# Shaping a minibinder for a PadR-family regulator

The binder covers a surface of the target, Transcription regulator PadR N-terminal domain-containing protein, that spans one face of a helix, two strands and the loop between them. The helix and strands present aromatic and charged side chains, while the loop carries two adjacent prolines.

Target sequence: MNTDNAKSQMRKGMLEYCVLLLLSRQASYATDIIAQLKEAELIVVEGTLYPLLSRLKKDGLLSYQWQESTQGPPRKYYELTEDGRTALQELNSAWAQLTRTVDLLKQNQV

Starting minibinder, 77 residues: RDRAARAMRGILPRIADAARANGRSPDDTISDSIDLVADYLNGKLTLATTRRALRRFLGADFPALAERVVAIALRLN

Modelled complex:
């Protein structure tokens, strides 16, 4: 197994959840989301993040407002919707269960 | 959003050219331009705000392109 590929696939499976977590704390621009993910050691390029944000918006989990800027074009300022907060609660429960499963399996290893 | 994307299909290469000329991602600029038109059509933006945003996205060297996008938005409205 190529461990670099396995790590990448694990990160991909978590990216949607991490984005919802960040937006639950505060509304953000996409560049802020990338920076916060990098600070949390999850490197994401714009080509991956923007399609994800578009999909989450289409699904009704987040919304955005156009924010004017004196230094350039207006930018999308994303926030979590009520449906997005509900989805996050379900993902929090799923993550807690997954974590417990992994921990139990690690305990049973010699 | 699908209506806006279909109507703009013929000018997307020019939007990509403008993005590259301004040092911006072509794909992001295309996506944002489509979203601006769609948000205008859904009543979330005024025409004036939409025109201003397009001029900023496409840059000072491409005012005619911005007006072509505005014209498409007006035909769809």

All structures and effects described here come from computation, and none has been measured in an experiment. Each mutant makes one substitution in the binder and is compared with the parent, the best design up to that point.

## R to L at position 52

R52, in the binder's third helix, forms a salt bridge with target E68. Can leucine take its place?

Predicted binding is weaker. The mutant has no reliable placement on the target, plausibly because leucine cannot pair with the glutamate's charge.

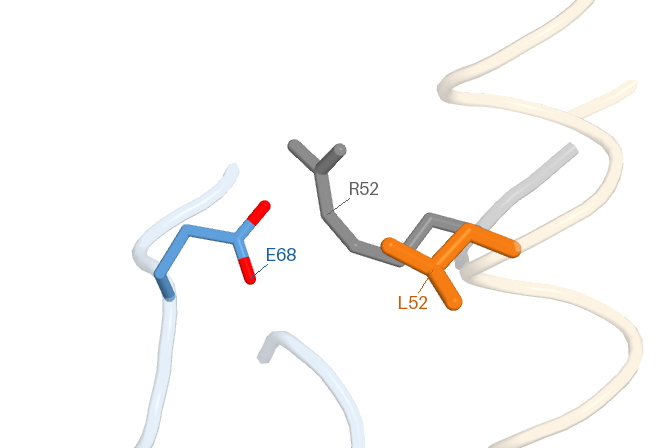
R to L at position 52 beside target E68, with the old side chain gray, the new one orange and target residues blue. Throughout, dashed lines are the polar contacts of just the one model drawn; only those that persist from model to model count as bonds in the text.

## A to V at position 38

A38, in the binder's second helix, makes no lasting contact with the target. What does a larger side chain do here?

It leaves predicted binding about the same, and the parent stays. Valine finds no steady partner either, suggesting that this position lies outside the interface.

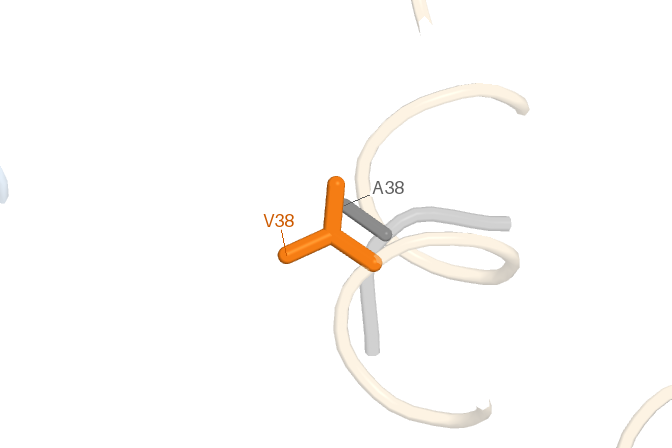
A to V at position 38, with no target residue near enough to show.

## D to I at position 32

Binder D32, in the second helix, rests against target W66 and forms a salt bridge with target K76. How does isoleucine fare?

The mutant is predicted to bind more weakly, and its position on the target is uncertain. Isoleucine might suit the tryptophan, but probably leaves the lysine short of a polar partner.

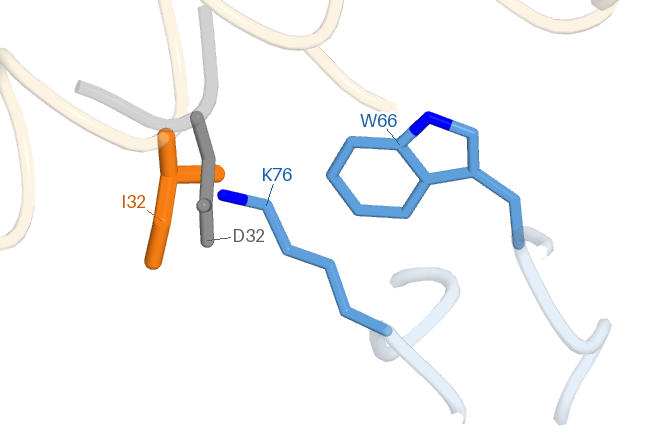
D to I at position 32, with target W66 and K76.

## D to V at position 35

One turn along, binder D35 lies against target K76 and pairs with its charge. What happens with valine?

Binding weakens in the prediction, and no dependable arrangement emerges. Losing the salt bridge is a likely cause, and valine is also a poor helix former.

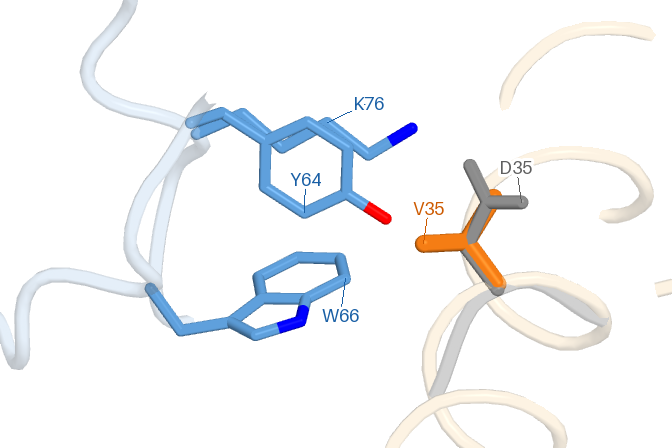
D to V at position 35, overlaid on the parent's pose, with target Y64, W66 and K76.

## F to S at position 57

F57, in the binder's third helix, touches P73 in the target's loop. Will serine serve?

Serine gives weaker predicted binding, with no well-defined complex. It is probably too small and polar to cover the loop's nonpolar proline rings.

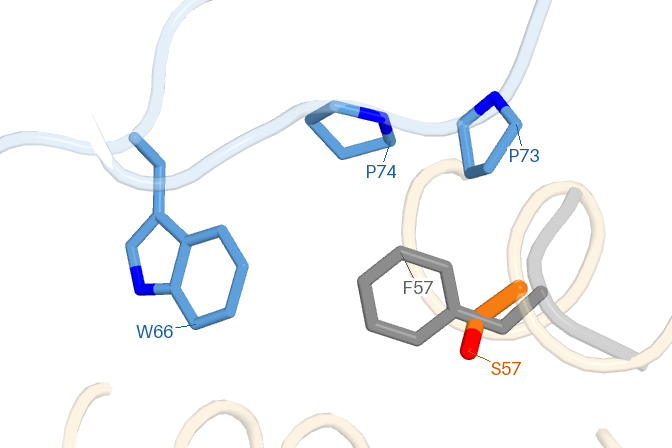
F to S at position 57, overlaid on the parent's pose, with target W66, P73 and P74.

## R to I at position 24

R24 reaches from a binder loop to lie against target P73. What follows from using isoleucine?

Predicted binding is weaker, and the mutant cannot be placed with confidence. Arginine's long, flexible chain may reach the proline in a way that a short, branched one cannot.

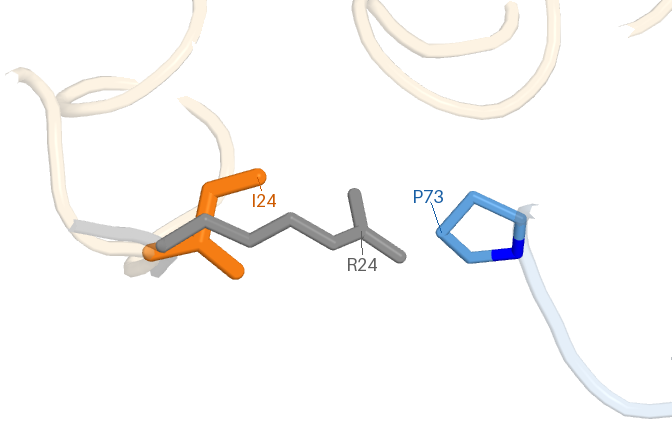
R to I at position 24, overlaid on the parent's pose, with target P73.

## A to M at position 53

A53, in the binder's third helix, touches target P74. How does the longer methionine fit?

Predicted binding is far stronger, and this mutant becomes the parent. M53 keeps the proline contact and also reaches target W66 and E68. Its flexible, nonpolar chain likely fills space that alanine leaves empty between strand and loop.

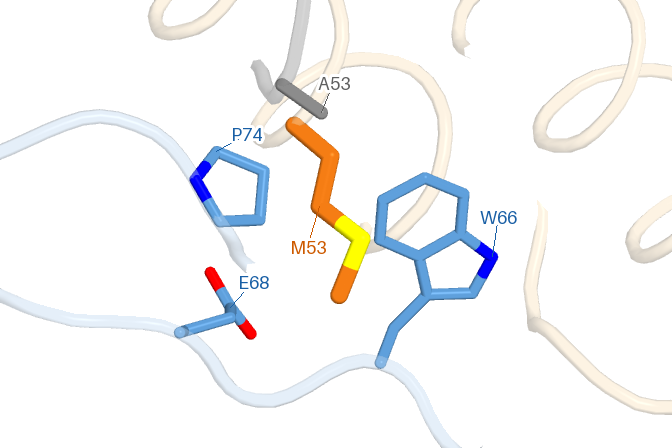
A to M at position 53, with target W66, E68 and P74.

## F to Y at position 57

In this parent, binder F57 touches both target P73 and P74. Does adding a hydroxyl matter?

Predicted binding hardly changes, so phenylalanine stays. Tyrosine meets the same two prolines, and its hydroxyl appears to add nothing.

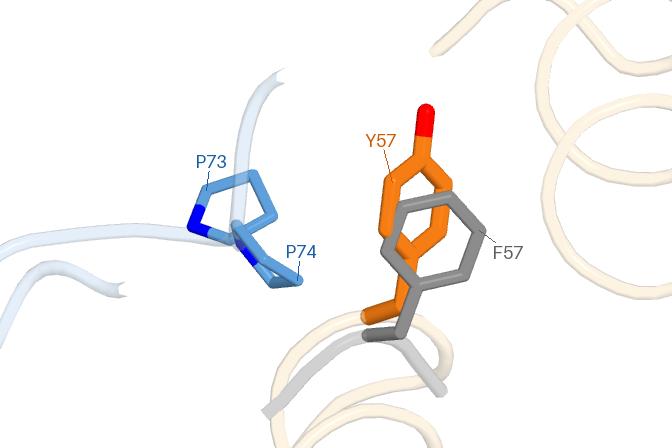
F to Y at position 57, with target P73 and P74.

## D to T at position 39

D39, in the binder's second helix, hydrogen-bonds to target Y64 and W66. Can threonine fill that role?

Much weaker binding is predicted, with no trustworthy placement. A carboxylate can accept hydrogen bonds from the tyrosine hydroxyl and tryptophan NH together, whereas threonine's single hydroxyl probably cannot span both.

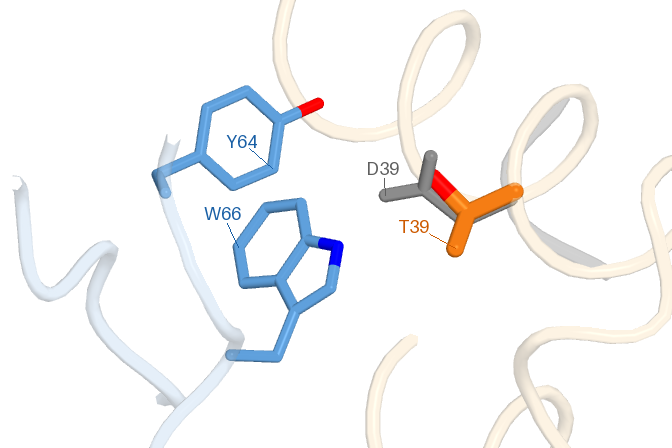
D to T at position 39, overlaid on the parent's pose, with target Y64 and W66.

## L to Q at position 36

Binder L36, also in the second helix, sits against target W66. What is the effect of glutamine?

This mutant is predicted to bind far more weakly, and how it would sit is unclear. A polar amide is likely a poor replacement for leucine's hydrocarbon against the tryptophan ring.

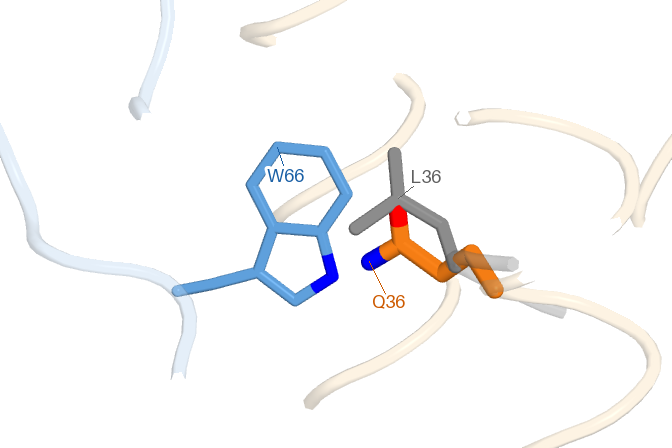
L to Q at position 36, with target W66.

## D to P at position 32

Binder D32 still touches target W66 and pairs with target K76. What does proline do here?

It weakens predicted binding. P32 keeps the tryptophan contact and binder D35 gains one, but position 32 loses its salt bridge and binder R24 leaves target P73. Proline offers the lysine no polar side chain and may also distort the helix.

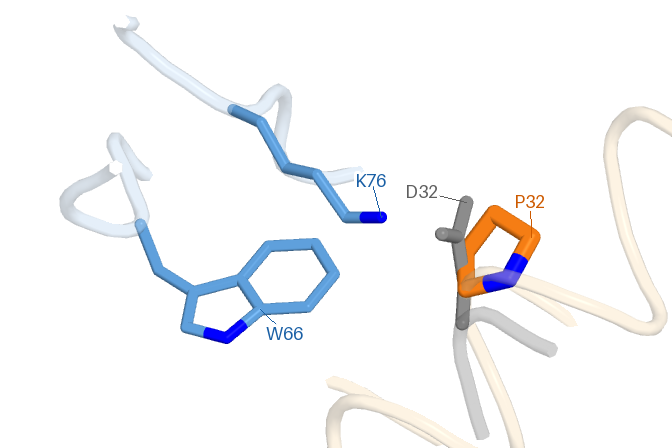
D to P at position 32, with target W66 and K76.

## D to N at position 32

Asparagine resembles aspartate without its charge. How does it compare with binder D32, which touches target W66 and salt-bridges to target K76?

Predicted binding is stronger, and N32 is carried forward. It stays against the tryptophan and hydrogen-bonds to the lysine. Binder D35 and F57 also gain contact with target W66, and binder R56 with target P74. A polar partner for the lysine seems sufficient, and a neutral amide may be easier to bury beside the ring.

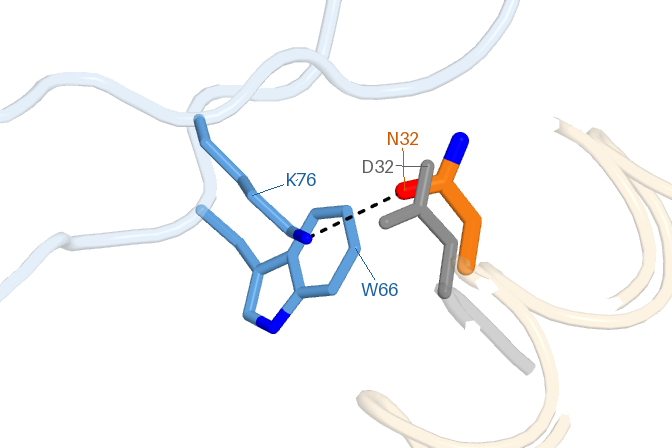
D to N at position 32, with target W66 and K76.

## R to I at position 56

R56, in the binder's third helix, hydrogen-bonds to the backbone of target S69, T70 and G72 and touches target P74. How does isoleucine compare?

Weaker binding is predicted. I56 lies against target P73 and P74, but the backbone bonds disappear and binder D35 loses contact with target W66. Nonpolar contact alone apparently cannot replace a polar hold on this loop.

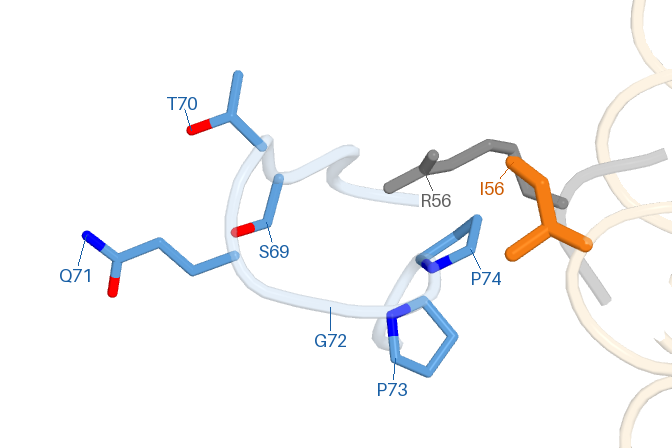
R to I at position 56, with the target loop from S69 to P74.

## F to V at position 57

Binder F57 now touches target W66, P73 and P74. What happens when it shrinks to valine?

Predicted binding is essentially unchanged, and the parent is retained. V57 touches only target P74, which binder R56 no longer meets. Elsewhere, binder R1, D2 and S25 gain polar contacts with target S54, K58 and E46, respectively, perhaps offsetting the lost packing.

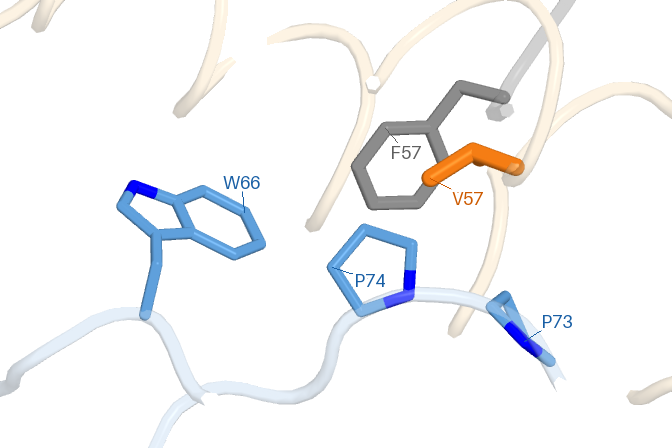
F to V at position 57, with target W66, P73 and P74.

## D to E at position 28

D28, in the binder's second helix, sits near the like charge of target E46. What does one more methylene do?

It strengthens predicted binding, making this mutant the parent. E28 lies against target Y50, and its added reach may ease the repulsion. Binder R1 and S25 gain hydrogen bonds to target S54 and E46, while binder D2 gains a salt bridge with target K58.

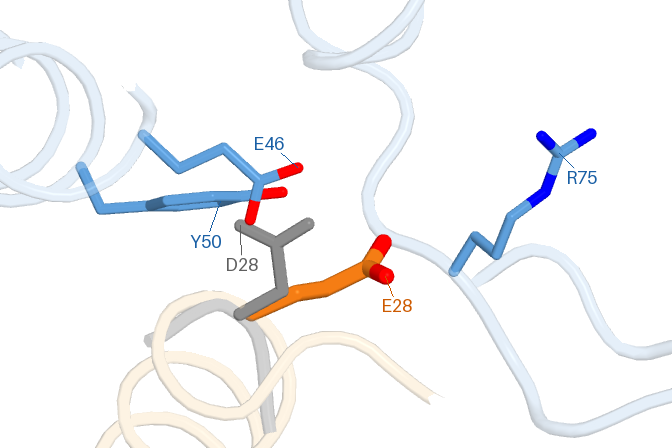
D to E at position 28, with the parent overlaid on the new pose beside target E46, Y50 and R75.

## E to K at position 28

Binder E28 rests on target Y50. What comes of reversing its charge?

Predicted binding is weaker. K28 keeps the tyrosine contact and forms a salt bridge with target E46, yet binder R1, D2 and S25 lose their links to the target helix. Those losses may outweigh the new charge pair.

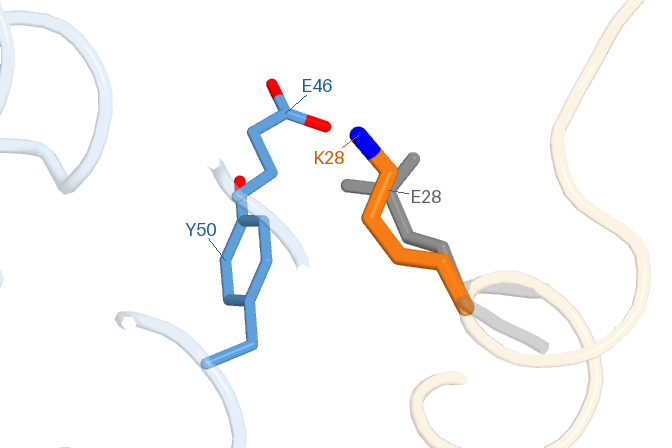
E to K at position 28, with the parent overlaid on the new pose beside target E46 and Y50.

## R to K at position 56

Here binder R56 bonds to the backbone of target S69 and G72 and touches target P73 and P74. Is lysine interchangeable with it?

The two give similar predicted binding, and arginine stays. K56 keeps both proline contacts and trades the backbone bonds for a salt bridge with target E68, apparently an even exchange.

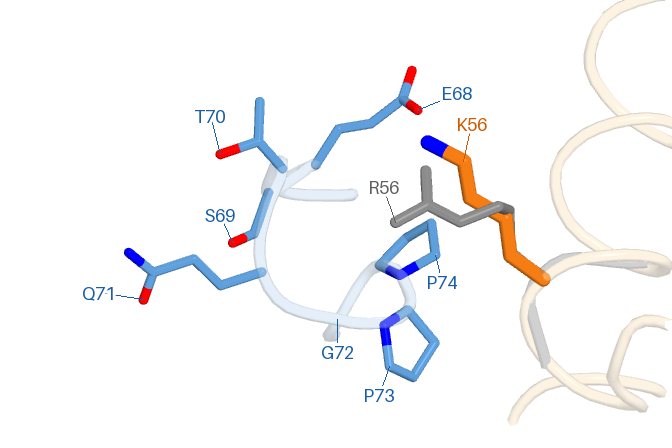
R to K at position 56, with the target loop from E68 to P74.

## F to V at position 57, alongside E28

With E28 in the parent, binder F57 still touches target W66, P73 and P74. How does valine fare in this setting?

Stronger binding is predicted, and V57 is kept. It touches only target P74, while binder R56 stops leaning on either proline. These contacts do not explain the gain, but the differing results for valine suggest that its effect depends on the rest of the binder.

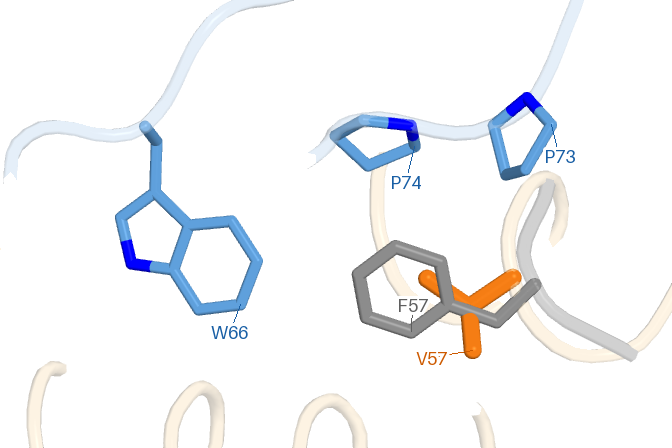
F to V at position 57, with target W66, P73 and P74.

## S to D at position 31

S31, in the binder's second helix, touches target Y50 and hydrogen-bonds to target K76. What does a negative charge change?

Predicted binding holds about level, so serine remains. D31 keeps the tyrosine contact and forms a salt bridge with the lysine, but binder N32 loses its hydrogen bond there. The two neighbors may compete for one partner.

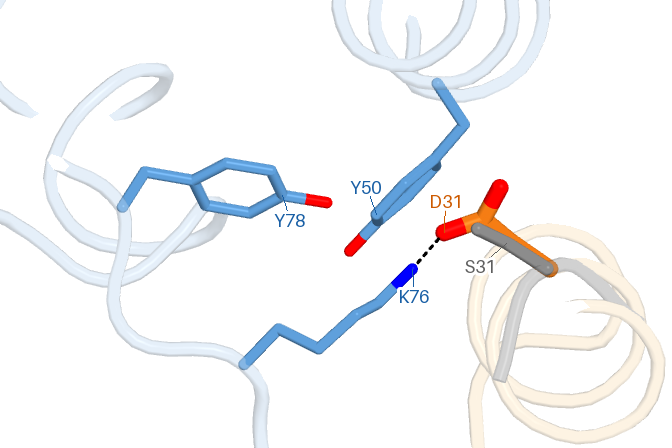
S to D at position 31, with target Y50, K76 and Y78.

## The resulting design

The best design of the series carries D to E at position 28, D to N at position 32, A to M at position 53 and F to V at position 57. Its interface is modelled with confidence, and its predicted binding is far stronger than that of the start.

Final sequence: RDRAARAMRGILPRIADAARANGRSPDETISNSIDLVADYLNGKLTLATTRRMLRRVLGADFPALAERVVAIALRLN

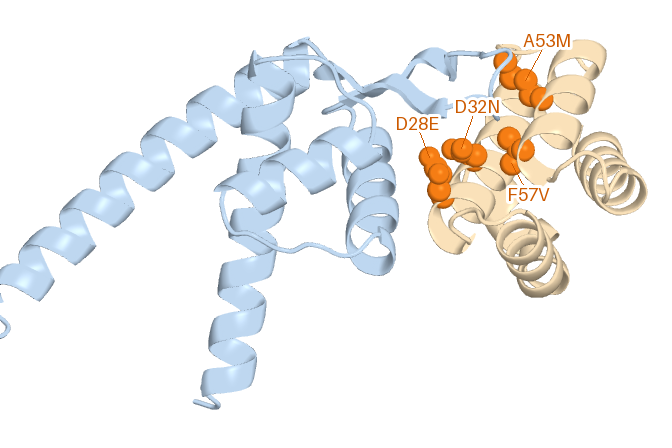
The final complex, with the target pale blue, the binder pale orange and side chains that differ from the start as orange spheres.

## What this target wants from a binder

The predictions favor surrounding target W66 with both nonpolar and polar partners. The largest effects come from binder positions 36, 39 and 53: leucine against the ring, aspartate bonding to target Y64 and W66, and methionine reaching between strand and loop.

Around target K76, they favor binder D35 for the salt bridge and a neutral, polar N32, with no benefit from another charge at position 31. Against target Y50, glutamate at binder position 28 is preferred to aspartate or lysine.

Along the target loop, the favored binder has arginine at positions 24 and 52, arginine or lysine at 56, and a nonpolar side chain at 57, where valine surpasses phenylalanine once E28 is present.

The predictions argue against nonpolar replacements at binder positions 24, 32, 35, 52 and 56, and against glutamine at 36, threonine at 39 or serine at 57. They also give no reward for a new salt bridge that comes at the cost of existing contacts.